Reshaping a minibinder against a Nudix hydrolase domain

A lone tryptophan marked the site, on a strand just beyond a loop containing two prolines. Another loop offered leucine and methionine among basic residues, and an acidic stretch completed the main surface. The target was a Nudix hydrolase domain-containing protein from Actinomycetes, and a 67-residue minibinder met it with its first and third helices.

Target sequence: MSLFDDTVLVLKGYEDQEELREAYLGHLEAHPDGTWKSCHAGHITASALVVDPERGQVLLTLHKKLRMWLQMGGHCEPGDATLAAAALREATEESGIPGLTLLPGGPVRLDRHPIPAPCHWHFDVQYAVVAPPGAVHAISDESLDVRWFGYDEVADVADESVVRLLEATRSRL

Starting binder: RRPRTKEEQHAFDFWRKRLKYMLKNLKGIPGELFDRLDRMIDQAYDNSSKALFEETFNIIIDLLAQQ

A model of the two together, with the target as the first chain:
């Protein structure tokens, strides 16, 4: 099964945000390369919110260019067998934490946003991953900082999209 | 001119919010520069100008890189 086929199945099984979900599926129907960065009309991205539920904390990355605290994520790569695997790979690479595990039940949220270049969309598919007890993170080359924030701190440091991702994640914990 | 589509409205709403948030994160810039960038964001939104959003974004990115 290709990454494209997996992504379609993931979206068909996602039971929320129906209008947005249909927009994602319509885009993939029109663009067979829609899971790749090379699809300039817009493409799927995979991201993950790293959580420590025992401590009530999330791990965020300070984006090097945007100077914003964000969840971890990025573009799919040819080696990604599934969309969930892409999200887990990105979270592992950016956090430096081994042993992250996907929260069961598929994505927690969809969030589509434009890119500040010619009419380009990221169709983000957002997962949650759980850190093992005592996890120690490392800062990647792609970020200025990686830091744990308490759930109640997130609204003070991140934008509304991250707050909504946290809310969706917590409802699944 | 035609009204924005739902997708266009979403995109312009997103960029207005994103750029205002990034502008708020700039430290130690002159108040006149802050006000000018803030007006540029509103002008881009009001005029549905992707080009002005991109110009304003690049200016803010360059300023952030200096901090």
């Amino acid at each position: 099964m290709s990454l494209f086929d997996d992504t379609v199945l993931v979206l068909k099984g996602y039971e929320d945000q129906e209008e947005l979900r249909e927009a994602y599926l319509g885009h993939l129907e029109a663009h067979p390369d829609g899971t790749w960065k090379s699809c300039h009309a817009g493409h799927i991205t995979a991201s993950a919110l790293v959580v420590d539920p025992e401590r009530g904390q999330v791990l965020l990355t300070l984006h090097k260019k945007l100077r914003m605290w964000l969840q971890m994520g990025g573009h799919c790569e040819p080696g990604d067998a599934t969309l969930a695997a892409a999200a887990l790979r990105e979270a592992t690479e950016e956090s430096g934490i081994p042993g992250l595990t996907l929260l069961p039940g598929g994505p927690v949220r969809l969030d589509r946003h434009p890119i500040p270049a010619p009419c380009h969309w990221h169709f983000d598919v957002q997962y949650a991953v759980v850190a093992p007890p005592g996890a120690v993170h490392a800062i990647s080359d792609e970020s200025l900082d990686v830091r744990w924030f308490g759930y109640d701190e997130v609204a003070d440091v991140a934008d509304e999209s991250v707050v909504r991702l946290l809310e969706a994640t917590r409802s699944r914990l | 001119r035609r009204p924005r589509t739902k997708e266009e409205q979403h995109a312009f709403d997103f960029w207005r919010k994103r750029l205002k948030y990034m502008l708020k994160n700039l430290k130690g810039i002159p108040g006149e520069l802050f006000d000018r960038l803030d007006r540029m964001i509103d002008q881009a939104y009001d005029n549905s100008s992707k080009a002005l959003f991109e110009e304003t974004f690049n200016i803010i990115i360059d300023l952030l890189a200096q901090q």

Every structure here, and every verdict on whether a change helped, hurt or made no difference, came from computation rather than measurement. Each step altered the template, meaning the best design so far, and changes were carried forward only if they improved the prediction.

Step 1. Phe14→Thr replaced a ring on the binder's first helix that rested against the target's His113 and Pro114. The resulting binder was predicted to be looser than the template. Threonine only grazed His113, and although binder Trp15 gained target Cys119, it lost Ile115, while binder Tyr21 lost Ala158 and Asp159. The ring may have helped seat the whole helix.

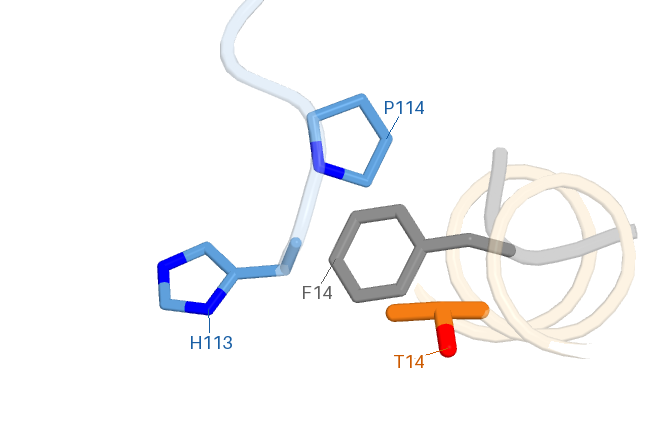
Phe14→Thr beside target His113 and Pro114, with the old side chain in gray, the new one in orange and target residues in blue. The close-ups each come from a single predicted structure, whose polar contacts are dashed; the description keeps to bonds found in a majority of the models.

Step 2. Arg18→Phe changed a first-helix residue that lay against target Met68 and formed a salt bridge with Asp159. Against the target, the variant performed far worse than the template in the predictions. No reliable bound arrangement emerged. A ring could plausibly suit methionine, but it offered the aspartate no countercharge.

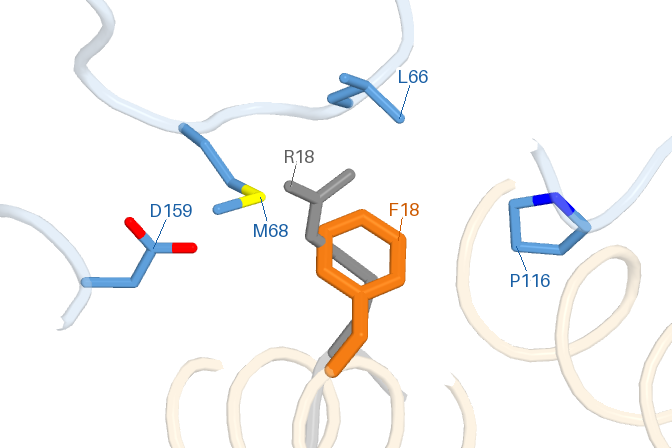
Arg18→Phe among target Leu66, Met68, Pro116 and Asp159.

Step 3. Phe14→Ile put a branched hydrocarbon where the ring met target His113 and Pro114. This binder was expected to bind less avidly than the template. Isoleucine still touched both residues, so the contacts alone did not explain the loss; perhaps a flat face fitted them better.

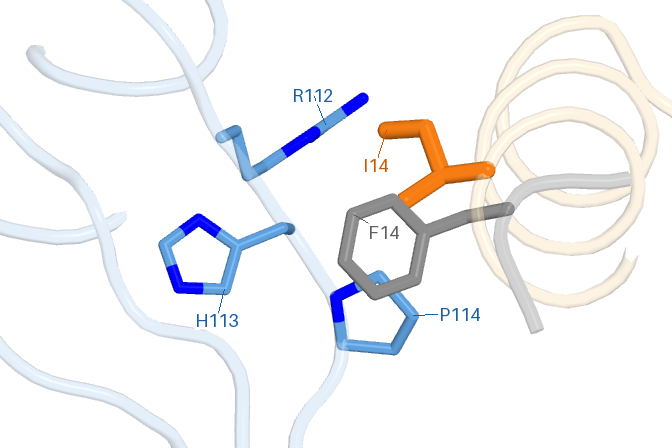
Phe14→Ile near target Arg112, His113 and Pro114.

Step 4. Next came Phe14→Gly, which removed the side chain facing target His113 and Pro114, and the modelled result was a looser binder than the template. Glycine merely brushed Pro114. Binder Trp15 gained target Cys119, but binder His10 lost its hydrogen bond to Arg112, Ala11 its contact with Pro114, and Arg18 its salt bridge. Lost bulk and a more flexible helix could both have contributed.

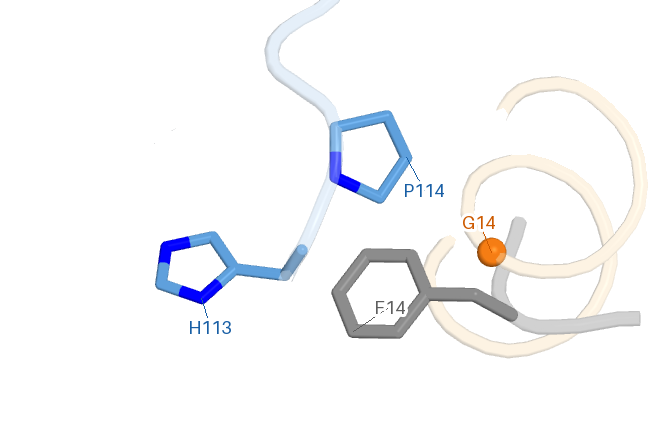
Phe14→Gly opposite target His113 and Pro114.

Step 5. Phe14→Val + Leu64→Glu altered both binding helices. Phe14 had covered target His113 and Pro114, while Leu64 leaned on target Arg67 and hydrogen-bonded to it through the backbone. The variant's computed performance fell far below the template's. It had no dependable placement, despite glutamate's potential to pair with arginine, and the effects of the two changes could not be separated.

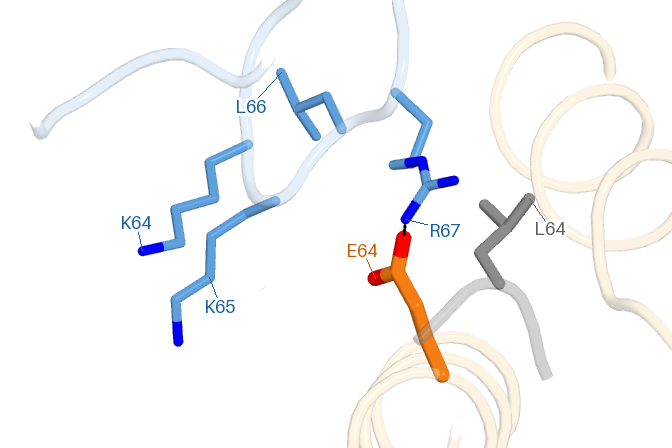
Leu64→Glu alongside target Lys64, Lys65, Leu66 and Arg67.

Step 6. Phe14→Ile + Tyr21→Trp combined the earlier change over target His113 and Pro114 with a larger ring at binder position 21. The tyrosine had touched target Met68, Ala158 and Asp159 and hydrogen-bonded to the backbone of Val157. Binding was predicted to be less avid than the template's. Ile14 kept only Pro114 and Trp21 only Met68. Since isoleucine had already hurt alone, tryptophan's share was unclear.

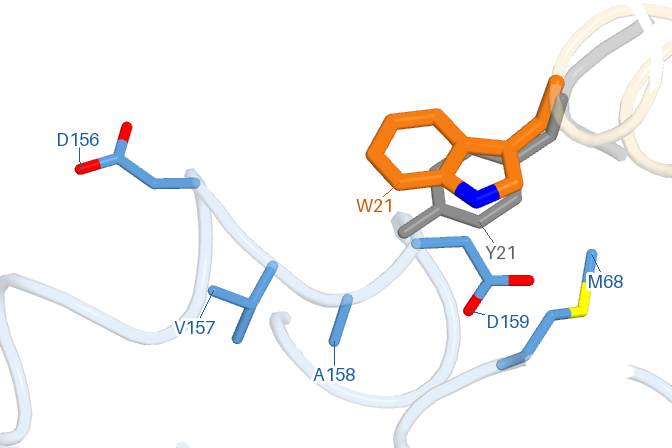
Tyr21→Trp with target Met68 and the stretch from Asp156 to Asp159.

Step 7. Lys6→Arg + Ile61→Met exchanged a lysine paired with target Glu19 and an isoleucine nestled against target Lys65 and Leu66. The result was a looser predicted binder than the template. Both changes preserved the general chemistry, yet the complex could not be modelled with confidence, leaving no contacts to explain why.

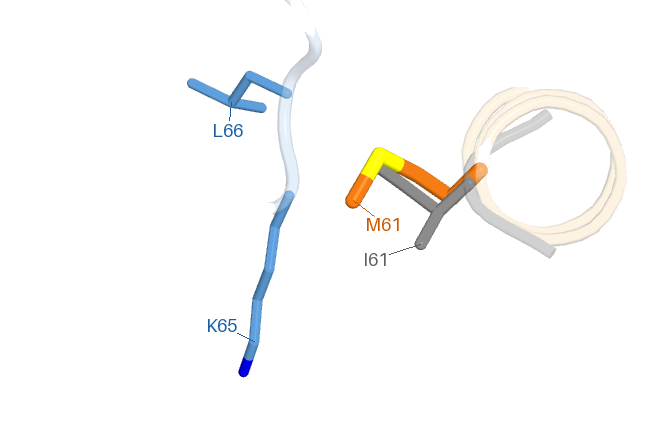
Ile61→Met beside target Lys65 and Leu66.

Step 8. Ile61→Tyr + Ala65→Tyr placed two rings on the third helix, where Ile61 met target Lys65 and Leu66 and Ala65 skimmed target Arg67. In the calculations, this variant performed far worse than the template. No convincing binding mode appeared. Crowding against the target loop was one possible cause, though neither tyrosine was tested alone.

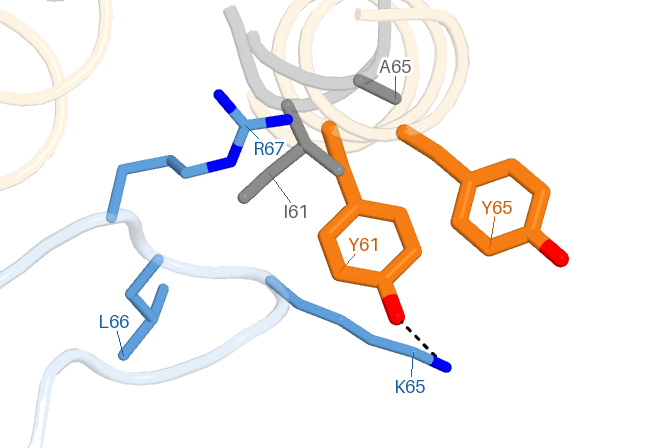
Ile61→Tyr + Ala65→Tyr facing target Lys65, Leu66 and Arg67.

Step 9. Lys50→Val + Gln67→Arg changed a third-helix lysine touching target Cys119 and the binder's last residue, which grazed target Arg67. The binder was expected to bind about as avidly as the template, which stayed in place. Both new residues kept the old contacts. Target Cys119 also gained a contact with binder Trp15 and a backbone hydrogen bond with binder Glu54, while binder Tyr21 lost Ala158. These shifts apparently mattered little overall.

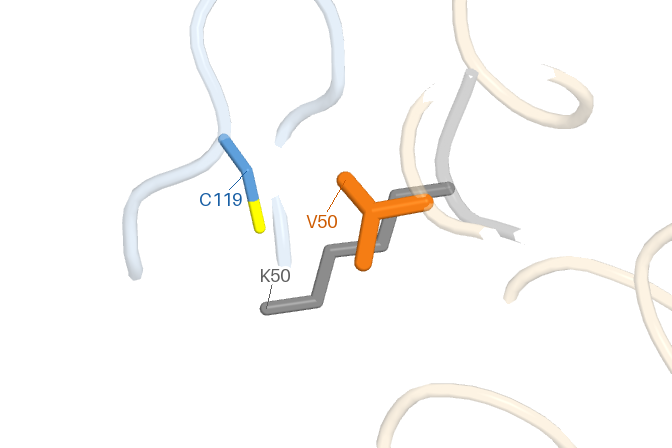
Lys50→Val next to target Cys119.

Step 10. Glu7→Lys reversed a charge on the first helix, in light contact with target Arg112 and Trp121. The resulting binder was computed to be looser than the template. Lysine settled against Trp121, but bringing a positive charge near Arg112 probably outweighed that contact.

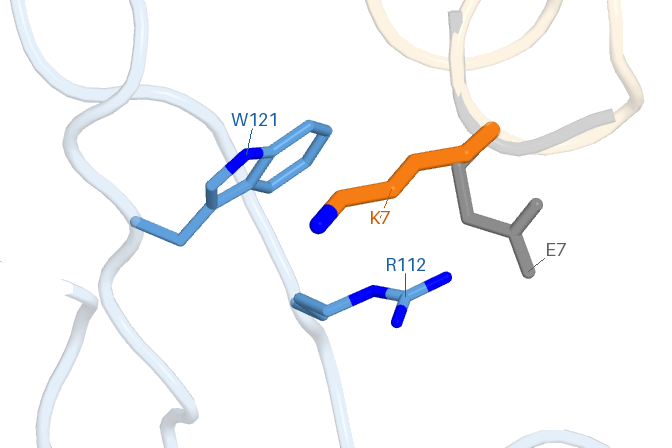
Glu7→Lys near target Arg112 and Trp121.

Step 11. His10→Glu + Leu64→Asp introduced two acids. His10 had hydrogen-bonded to the backbone of target Arg112 and touched Trp121, and Leu64 had lain along target Arg67. The variant's predicted performance was far worse than the template's, and its position on the target was unresolved. Both acids tried at binder position 64 had now accompanied large losses, suggesting a need for nonpolar surface, although each came with another change.

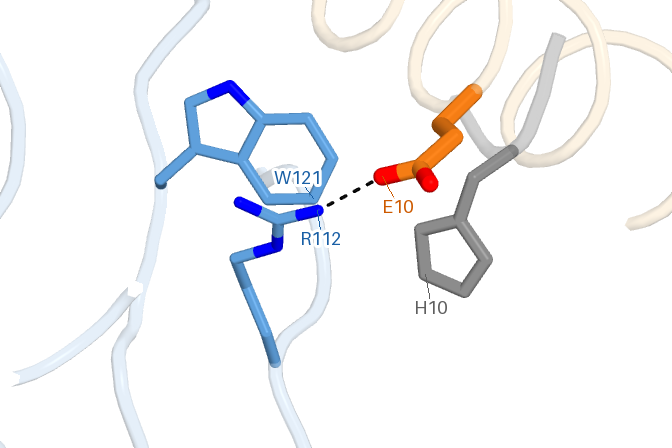
His10→Glu beside target Arg112 and Trp121.

Step 12. His10→Phe + Tyr21→Asn replaced the side chains that hydrogen-bonded to the target backbone at Arg112 and Val157, respectively. This binder was expected to bind far less avidly than the template. No trustworthy complex was found. Phenylalanine could not supply histidine's hydrogen bond, and asparagine lacked tyrosine's broad ring, so either might have been responsible.

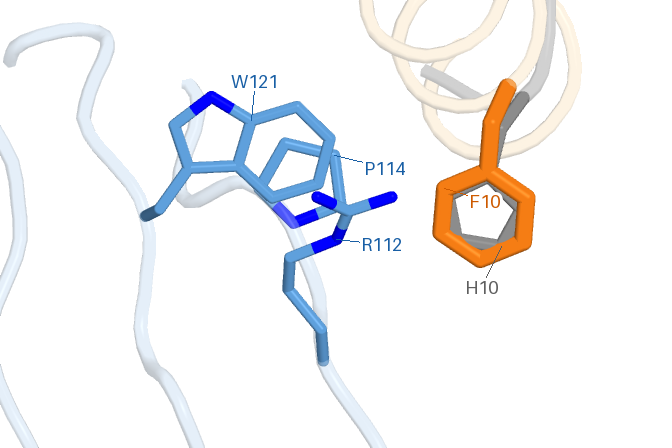
His10→Phe among target Arg112, Pro114 and Trp121.

Step 13. Arg18→Ala trimmed the side chain that reached target Met68 and Asp159 to a methyl group. The prediction was a far looser binder than the template, with no settled binding geometry. Because alanine suits helices and rarely clashes, the loss of arginine's own interactions was the likely cause.

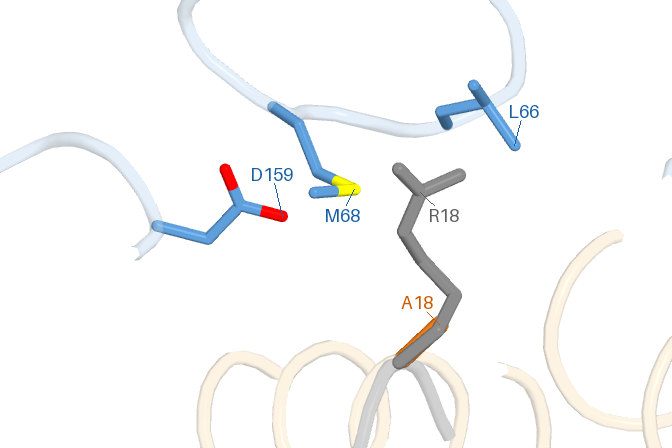
Arg18→Ala opposite target Leu66, Met68 and Asp159.

Step 14. Ala11→Glu + Leu64→Phe enlarged an alanine touching target Pro114 and Trp121 and the leucine beside target Arg67. The variant performed better than the template in the predictions and took its place. Glu11 kept alanine's contacts, while Phe64 retained Arg67, including the backbone hydrogen bond, and added target Leu66. Binder Met22 gained target Met68, and binder His10 lost Trp121. Fuller coverage of the loop's nonpolar residues may have helped, but neither change was isolated.

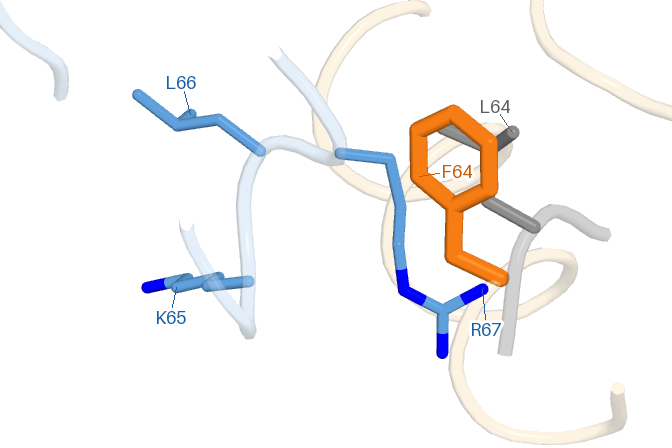
Leu64→Phe alongside target Lys65, Leu66 and Arg67.

Step 15. Arg18→Leu put a medium-sized hydrophobic residue in place of the arginine spanning target Met68 and Asp159. The binder was expected to bind far less avidly than the new template, and it could not be placed reliably. With small, medium and aromatic replacements all faring badly, the missing salt bridge was the simplest explanation.

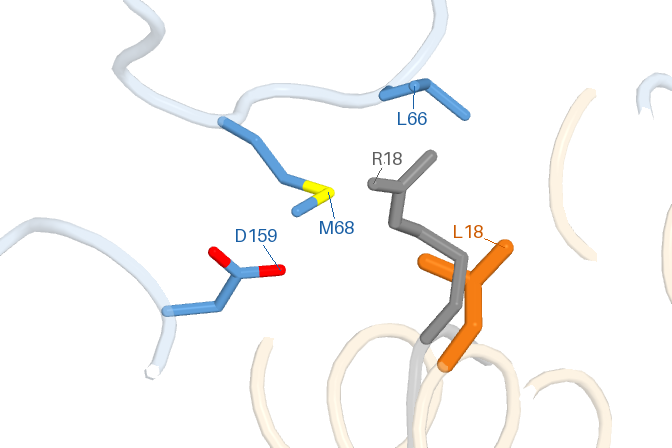
Arg18→Leu near target Leu66, Met68 and Asp159.

Step 16. Phe14→Trp widened the ring lying over target His113 and Pro114. The resulting binder was predicted to be tighter than the template, and the change was carried forward. Tryptophan touched the same residues, presumably covering their rings more fully. That reading also fitted the losses with threonine, isoleucine and glycine, none of which offered an aromatic face.

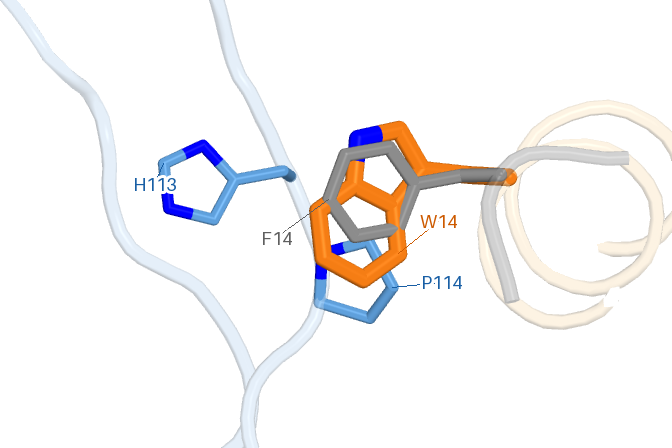
Phe14→Trp against target His113 and Pro114.

Step 17. Glu54→Leu + Phe57→Val changed two third-helix residues that met target Pro116, with Phe57 also reaching Leu66. Against the target, the variant was computed to perform far worse than the template. Leu54 kept Pro116 and added Cys119, but Val57 made no lasting contact, and binder Ile61 lost Leu66. The contacts pointed to a gap left by the ring, though the paired changes prevented a firm assignment.

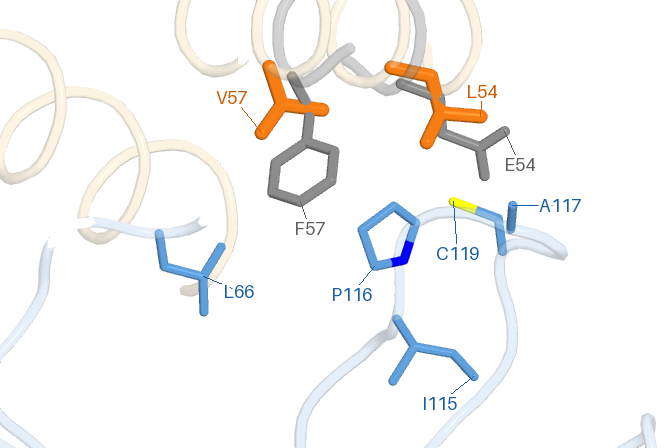
Glu54→Leu + Phe57→Val with target Leu66, Ile115, Pro116, Ala117 and Cys119.

Step 18. Tyr21→Phe + Asn58→Tyr removed the hydroxyl that bonded to the backbone of target Val157 and replaced a third-helix asparagine with no consistent target partner. This binder was expected to bind more avidly than the template, and it became the new one. Phe21 gave up the hydrogen bond but kept target Met68, Ala158 and Asp159. Tyr58 reached target Pro116, and binder Glu11 gained a hydrogen bond to target His120. Another ring against proline was a plausible benefit, although neither change could be credited alone.

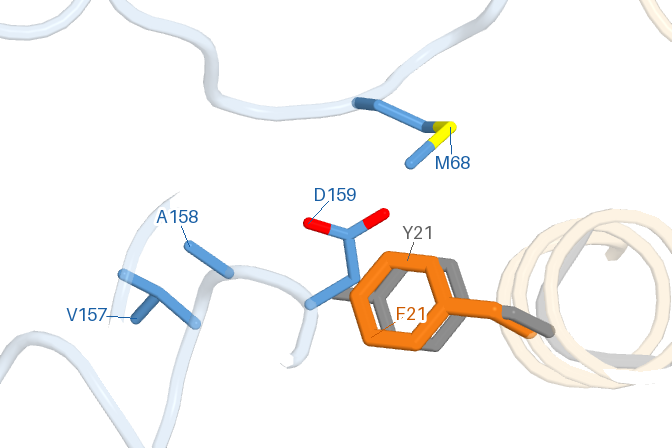
Tyr21→Phe among target Met68, Val157, Ala158 and Asp159.

Step 19. Glu7→Gln + Arg18→Asn swapped two charges for neutral amides. In this template, Glu7 touched target Trp121 and formed a salt bridge with Arg112, while Arg18 still engaged target Met68 and Asp159. The result was a far looser predicted binder than the template, without a credible bound structure. Neither amide could form a salt bridge, and earlier steps suggested that losing Arg18 might have been enough.

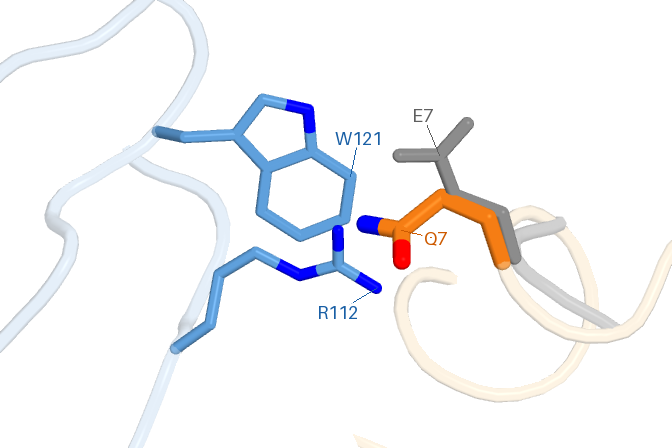
Glu7→Gln near target Arg112 and Trp121, with the variant superimposed on the earlier design's pose.

The best design overall came from step 18 and carried Ala11→Glu + Phe14→Trp + Tyr21→Phe + Asn58→Tyr + Leu64→Phe. It was predicted to bind far better than the starting binder, with a confidently modelled interface.

Final binder: RRPRTKEEQHEFDWWRKRLKFMLKNLKGIPGELFDRLDRMIDQAYDNSSKALFEETFYIIIDLFAQQ

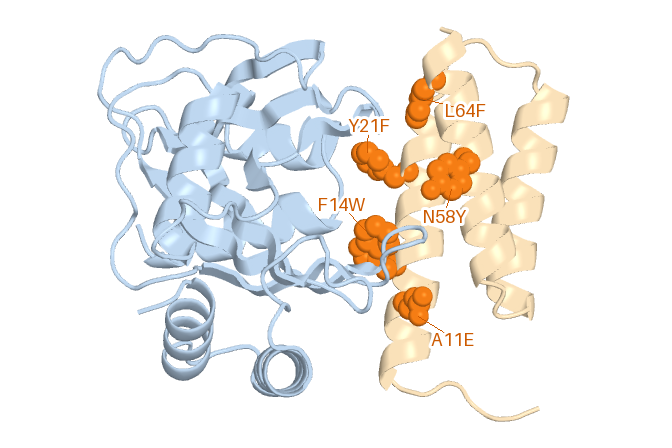
The final complex, with the target in pale blue, the binder in pale orange and side chains that differ from the start as orange spheres.

On the binder's first helix, the predictions favored arginine at 18, paired with target Asp159, and a large aromatic at 14, over target His113 and Pro114. Position 21 accepted phenylalanine against target Met68 without tyrosine's hydrogen bond. Near target Arg112 and Trp121, the favored design used polar residues: Glu7, His10 and Glu11. Binder Trp15 along the proline loop, Lys17 opposite target Glu160 and Met22 against target Leu66 and Met68 also made contacts, but were never varied.

On the third helix, the predictions favored broad nonpolar surfaces: Phe57 and Tyr58 against target Pro116, and Ile61 and Phe64 around target Leu66. That evidence came from paired changes, as did the warnings against shrinking position 57, placing tyrosines at both 61 and 65, or putting an acid at 64. The clearest things to avoid, each predicted to weaken binding on its own, were a nonpolar residue at 18, a smaller nonaromatic residue at 14 and a positively charged lysine at 7.